Q: What surface of the target does the binder cover?

A: The target is a UspA domain-containing protein. The 63-residue minibinder pairs with one of its strands and covers the neighbouring helices and loops. Every structure and binding outcome here is computed, with nothing measured.

Q: These are the starting sequences.

Target: MWCHKILVAYDGSAPSHRALEVMREIAQSNPAAEVVLVHVMRLFSSGSAAAGMDTVMVEDAMAIRRELEAIAAELPNPAEVKVLKGTSPADLIVNCAKDEGCDLIIMGSRGQGGVKGFLGSVSYAVTKESPITVLIAKEGAYR

Binder: SEAAEKLAKKLRRLPPVGIILVQRNEKGKLVAYVFDEVKEGDSDDDGERFELDSLEELLKLFQ

Modelled complex:
């Protein structure tokens, strides 16, 4: 048996849906593996009154949480859902994986904000910071 | 498969931590790009490319 505890980072984007598909394939082949489904609610450090922005971000995060809880309920594997909150999504993801004893991180190549290029900023930072193998799921190749 | 054997050899020489990008090409095949380190400005073809039959085949190589 391999991949005993897996963290999947999800933000609703197309690449993060691919990350969930990868996780489902692993779960089917290894039903004893534990799964931690993670969404990061990114906080922004600003001098503006952010209360209205916080409300929208909370509502969005709760919709994502509900989506992940439905996915967790369908899995035959032990699964839990976490919503992490902070200013550094990559640190939160890596630290959560370490704290949970995960041996694999699965995430999409890009997030909801989308950036041009190979990896989004969060994915790139996770690849630089993680002491755990990182599996990046990408949408289908154009070539 | 031959690709899986080549990938297994590479992974055995790396520490247990790796960076693996996976996608499916236009033919539906699973393609993995394996990096020791992702550098700023890299693209997927800067990683070592492997075509695999299944994701399960890839994941067995981490044992």
């Amino acid at each position: 048996m391999w991949c005993h505890k897996i963290l999947v980072a999800y933000d609703g984007s197309a690449p993060s849906h691919r990350a969930l598909e990868v996780m489902r394939e692993i779960a089917q082949s290894n039903p004893a593996a534990e799964v931690v489904l993670v969404h990061v609610m990114r906080l922004f450090s600003s001098g503006s009154a952010a209360a209205g922005m916080d409300t929208v971000m909370v509502e969005d995060a709760m919709a994502i949480r509900r989506e992940l809880e439905a996915i967790a309920a369908e899995l035959p594997n032990p699964a839990e859902v976490k919503v992490l909150k902070g200013t550094s999504p990559a640190d939160l993801i890596v630290n959560c994986a370490k704290d949970e004893g995960c041996d694999l991180i699965i995430m999409g190549s890009r997030g909801q904000g989308g950036v041009k290029g190979f990896l989004g900023s969060v994915s790139y930072a996770v690849t630089k910071e993680s002491p755990i193998t990182v599996l990046i799921a990408k949408e289908g190749a154009y070539r | 498969s031959e690709a899986a054997e080549k990938l297994a050899k590479k992974l055995r020489r790396l520490p247990p931590v790796g960076i693996i990008l996976v996608q499916r090409n236009e033919k539906g095949k699973l393609v993995a790009y394996v990096f020791d380190e992702v550098k700023e400005g890299d693209s997927d073809d800067d990683g070592e490319r492997f075509e695999l039959d299944s994701l399960e085949e890839l994941l067995k190589l981490f044992q």

With this binder as the parent sequence, is P16L+E40Q tighter, looser or the same?

A: Looser, in the prediction. In the parent's loops, P16 and E40 make backbone hydrogen bonds with target T133 and Y124, respectively. The design cannot be placed reliably, and neither substitution can be singled out.

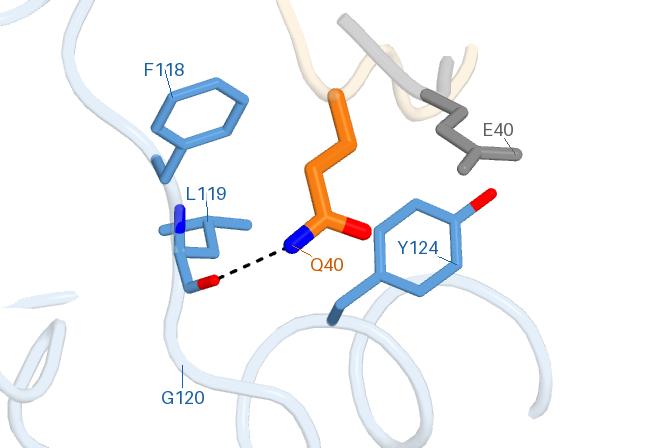
Binder E40Q near target F118 and Y124, with the old side chain gray, the new one orange and target residues blue. Here and below, any dashes link polar atoms that lie close in one sampled model; the discussion ignores those that don't recur across predictions.

Q: What does V17N+L55E do to binding?

A: Decline, as modelled. Binder V17 rests against target P131 and I132, and L55, in the binder's second helix, against target V22 and E25. Polar replacements may suit these contacts poorly, but no dependable pose shows how.

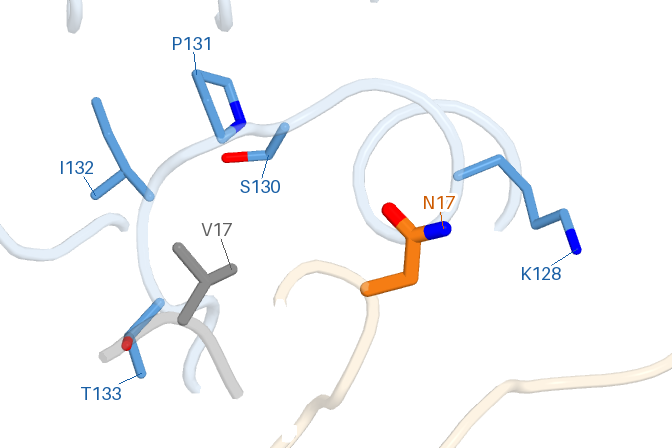
Binder V17N overlaid on the parent pose, near target P131 and I132.

Q: Is L21R+N25D at least as good as the parent sequence?

A: No, it is predicted to fall short. On the binder's first strand, L21 meets target F118, I136 and K138, while N25 only grazes target A141. The new placement is uncertain, but arginine plausibly fits badly in a greasy site beside a lysine.

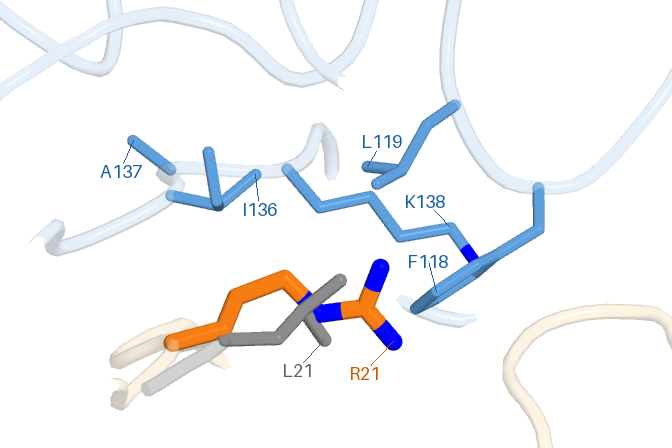
Binder L21R overlaid on the parent pose, among target F118, I136 and K138.

Q: What's the outcome of D44P?

A: No meaningful shift is predicted. Proline keeps this loop against target F118 but gives up the salt bridge to target K138, and binder V22 loses contact with target A137. That bridge seems dispensable here. The parent stays.

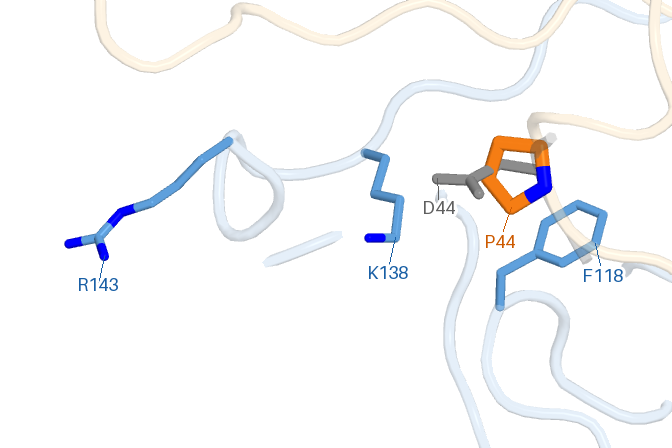
Binder D44P with target F118 and K138.

Q: Does E26Q+E40F reduce the binder's hold?

A: Yes, the modelled hold is reduced. The parent's loop residue E26 merely brushes target A141 and R143, and E40 has its backbone bond with target Y124. Without a trustworthy pose, the cause stays open.

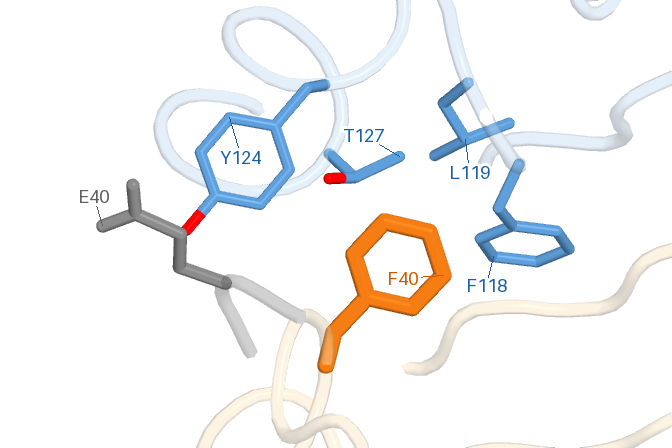
Binder E40F overlaid on the parent pose, near target F118 and Y124.

Q: Is E37D+D44P better, worse or equivalent?

A: Equivalent, by prediction, so it is not kept. The shorter acid at loop position 37 still forms a salt bridge with target K128, and proline again touches target F118 without bridging to K138.

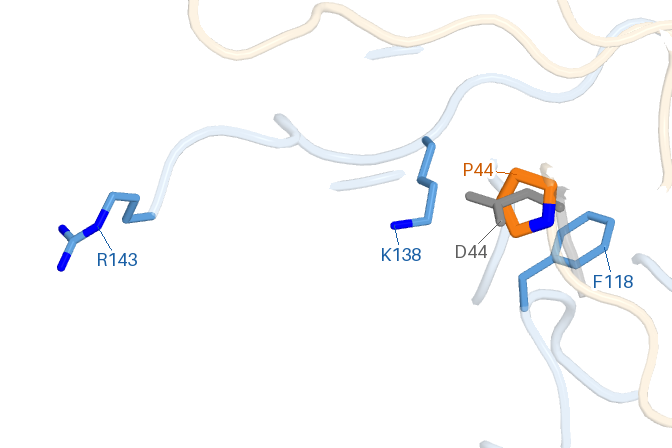
Binder D44P beside target F118, K138 and R143.

Q: What's the verdict on D44M?

A: The same predicted binding. Methionine lies against target F118 and K138, replacing the salt bridge with packing. This loop position appears to tolerate quite different side chains.

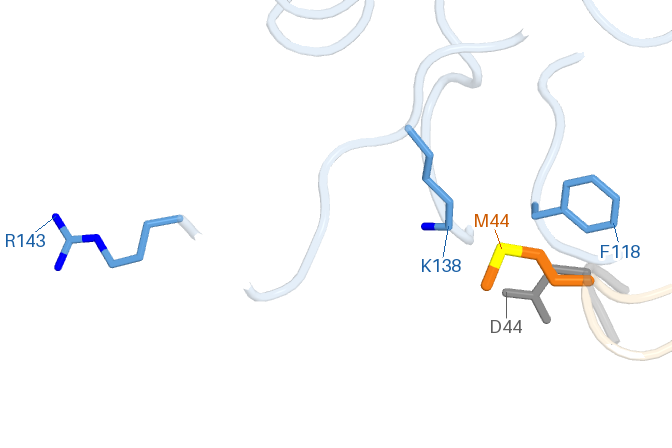
Binder D44M with target F118 and K138.

Q: A verdict on V17M+L59Y?

A: Decline, computationally. Binder V17 contacts target P131 and I132, while L59, on the second helix, sits against target W2 and I26. Tyrosine may be too bulky there, though the pose is unresolved and methionine could contribute.

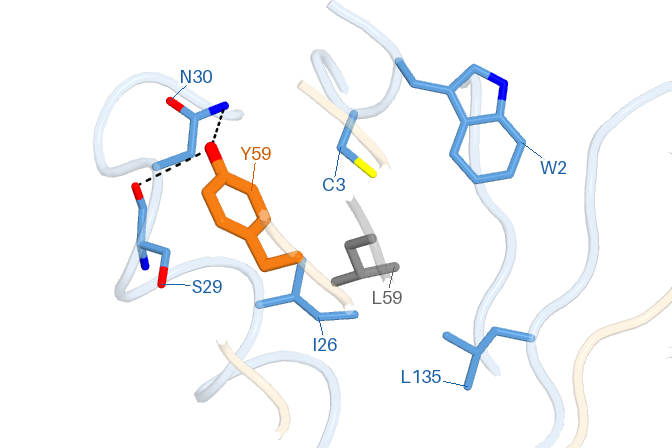
Binder L59Y near target W2 and I26.

Q: Does I19V+V38D at least match the parent?

A: No, its predicted binding falls short. The parent's strand residue I19 touches target T127, and its loop residue V38 meets target F118 and Y124, with a backbone bond to K128. No reliable complex emerges. Trimming one side chain and charging the other may erode hydrophobic packing.

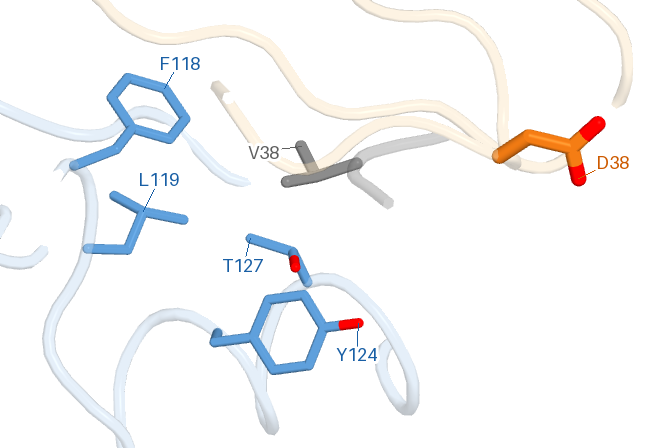
Binder V38D overlaid on the parent pose, near target F118 and Y124.

Q: What comes of V17Y+V38K?

A: A reduction in expected binding. The valines lie against target P131 and I132, and F118 and Y124, respectively. A large ring and a long cation may fit less well, but their placement is uncertain.

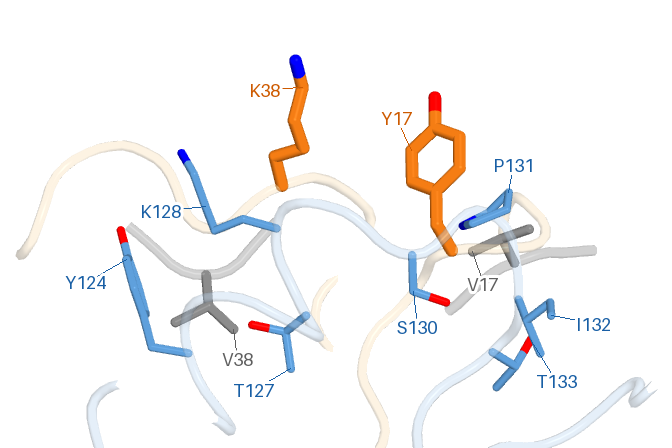
Binder V17Y+V38K with target Y124, K128, P131 and I132.

Q: Does D44P+L59D loosen the hold?

A: Yes, in the prediction, which yields no convincing pose. Since D44P alone is neutral, the likely cause is L59D, which puts a charge where leucine covers the hydrophobic target residues W2 and I26.

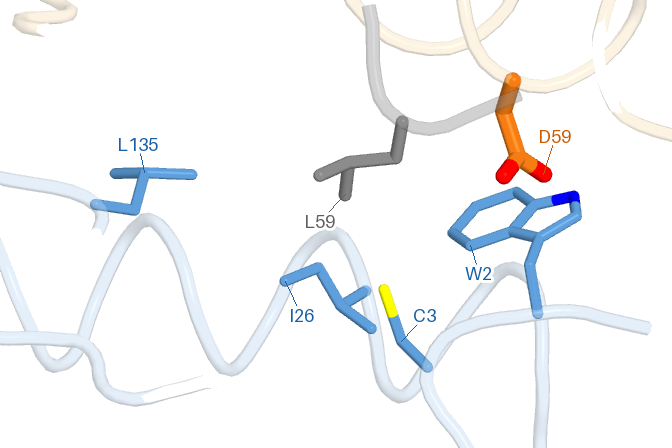
Binder L59D overlaid on the parent pose, near target W2 and I26.

Q: How would you evaluate Q23H+E40L?

A: A worse binder, as modelled. The parent's strand residue Q23 leans on target K138, and E40 bonds with target Y124. The design has no settled placement, so contacts cannot explain the loss.

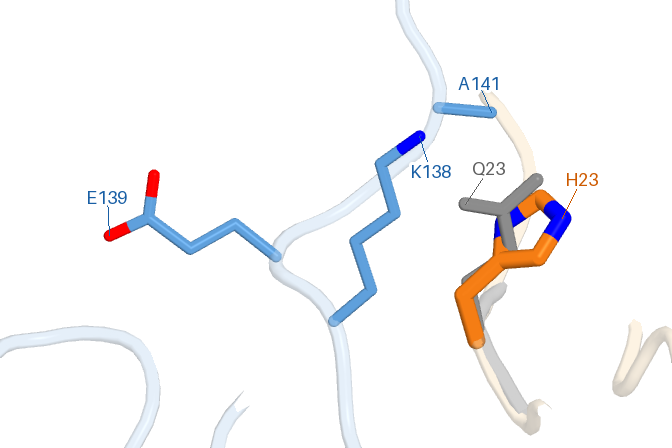
Binder Q23H overlaid on the parent pose, near target K138 and A141.

Q: Is I19F+D42M tighter, looser or the same?

A: Tighter, by prediction, and it becomes the parent sequence. Where isoleucine reaches only target T127, phenylalanine also reaches F118, L119, V134 and I136, apparently filling a hydrophobic hollow. In the loop, M42 settles against target F118, which aspartate hardly touches. Either substitution could supply the gain.

Elsewhere, binder L11 gains contact with target W2, binder V38 with target T127, and binder L55 a backbone bond with target E25. Binder V17 leaves target P131, and binder G18 loses its bonds to target T133 and V134.

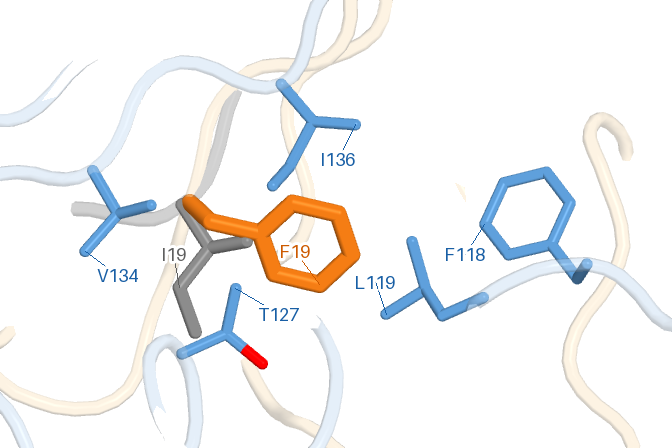
Binder I19F among target F118, L119, T127, V134 and I136.

Q: Briefly, what consequence does Q23E+E26R have for binding?

A: None predicted, so the parent stays. Binder position 23 still leans on target K138. R26 goes from glutamate's glancing contacts to lying against target R143 and hydrogen bonding to its backbone, without evident net benefit.

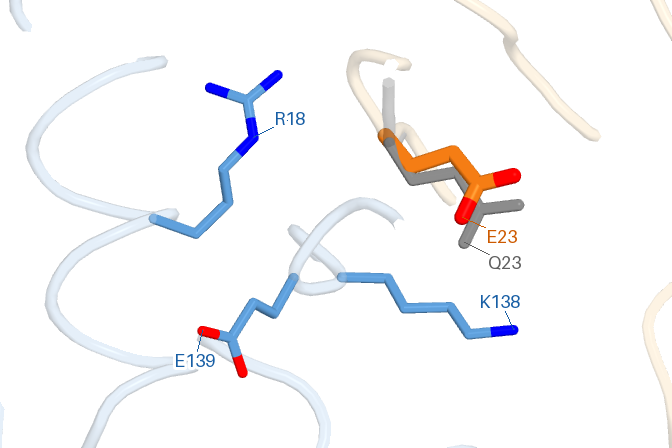
Binder Q23E with target R18, K138 and E139.

Q: Does L55E clear the bar set by the parent?

A: No, it is predicted to fall far short, with no credible pose. Leucine lies against target V22 and E25 and makes a backbone bond with the latter. Glutamate probably sacrifices that packing while bringing like charges together.

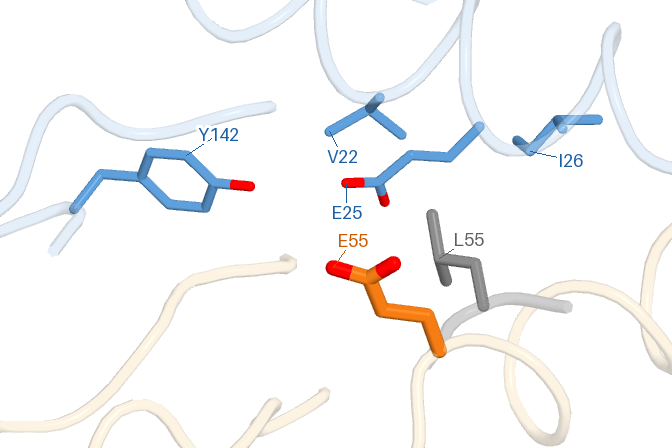
Binder L55E near target V22, E25 and I26.

Q: What's the binding outcome of V17N+D44E?

A: A large predicted improvement, making this the parent sequence. The longer E44 keeps the salt bridge to target K138 and reaches target F118, which D44 no longer does in the preceding parent. Binder position 17 only skims target T127 and K128, before and after. These modest changes don't fully explain the gain, and neither substitution is isolated. The result does suggest that L55E is the liability in V17N+L55E, although that parent differs.

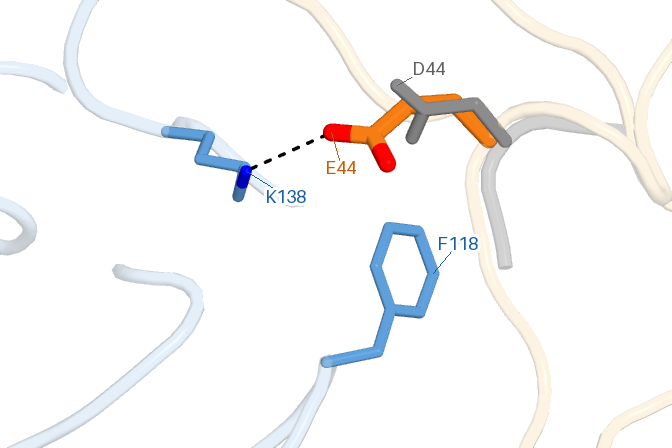
Binder D44E with target F118 and K138.

Q: Does F35I weaken the hold?

A: Yes, the computed hold is weaker. Both side chains touch target F118 from the binder's second strand, so the contact partner alone doesn't explain it. An aromatic ring may cover F118 better than branched isoleucine can.

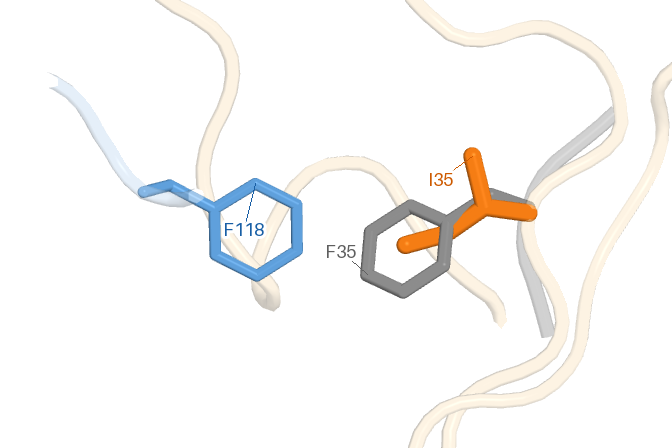
Binder F35I beside target F118.

Q: Is F19K+L59W better, worse or equivalent?

A: A far worse binder in the prediction, and one that cannot be positioned with confidence. Lysine would bring charge among target F118, L119 and I136, where F19 sits. Tryptophan may crowd L59's site at target W2, C3 and I26. Either could be responsible.

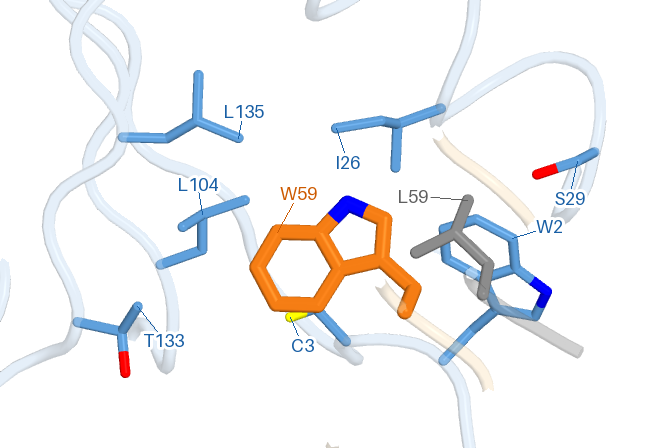
Binder L59W near target W2, C3 and I26.

Q: What's the verdict on Q23Y?

A: Tighter, as predicted, and it is carried forward. Glutamine contacts only target K138. Tyrosine keeps that contact, extends along target G140, A141 and R143, and hydrogen bonds to the R143 backbone. A broad ring with a polar tip seems well suited to this loop.

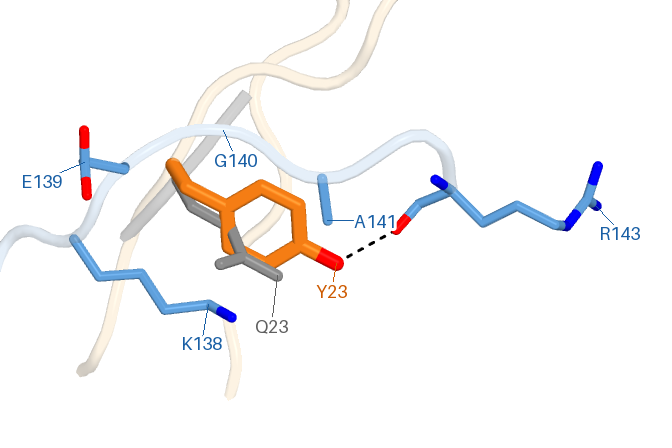
Binder Q23Y with target K138, G140, A141 and R143.

Q: Which design ranks best overall?

A: The one carrying V17N+I19F+Q23Y+D42M+D44E, which has a confidently modelled interface and is predicted to bind far better than the start.

Its sequence: SEAAEKLAKKLRRLPPNGFILVYRNEKGKLVAYVFDEVKEGMSEDDGERFELDSLEELLKLFQ

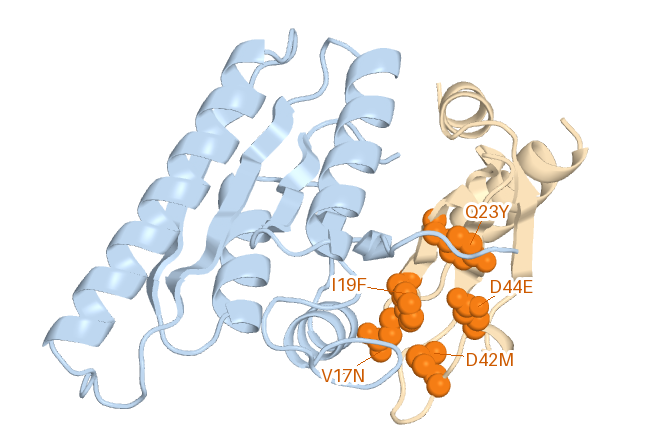
The whole final complex, with the target pale blue, the binder pale orange and side chains that differ from the start as orange spheres.

Q: What does this target want from a binder?

A: The predictions favor a strand whose backbone, at binder I20 and V22, pairs with target V134, I136 and K138. Beside it they favor hydrophobic cover for target F118, from aromatic rings at binder positions 19 and 35 together with L21 and M42. Binder V38 covers target Y124, and helix leucines 55 and 59 cover the patch around target E25, I26 and W2.

Around that core, they favor tyrosine at binder position 23 along the target's terminal loop. Salt bridges join binder R24 to target E25 and binder E44 to target K138, although position 44 tolerates uncharged residues in the starting sequence.

They disfavor glutamate at binder position 55, isoleucine at 35 and, very likely, aspartate at 59. Charges at 19, 21 or 38, large rings at 59 and replacements for E40 also look risky, though that evidence comes only from paired substitutions.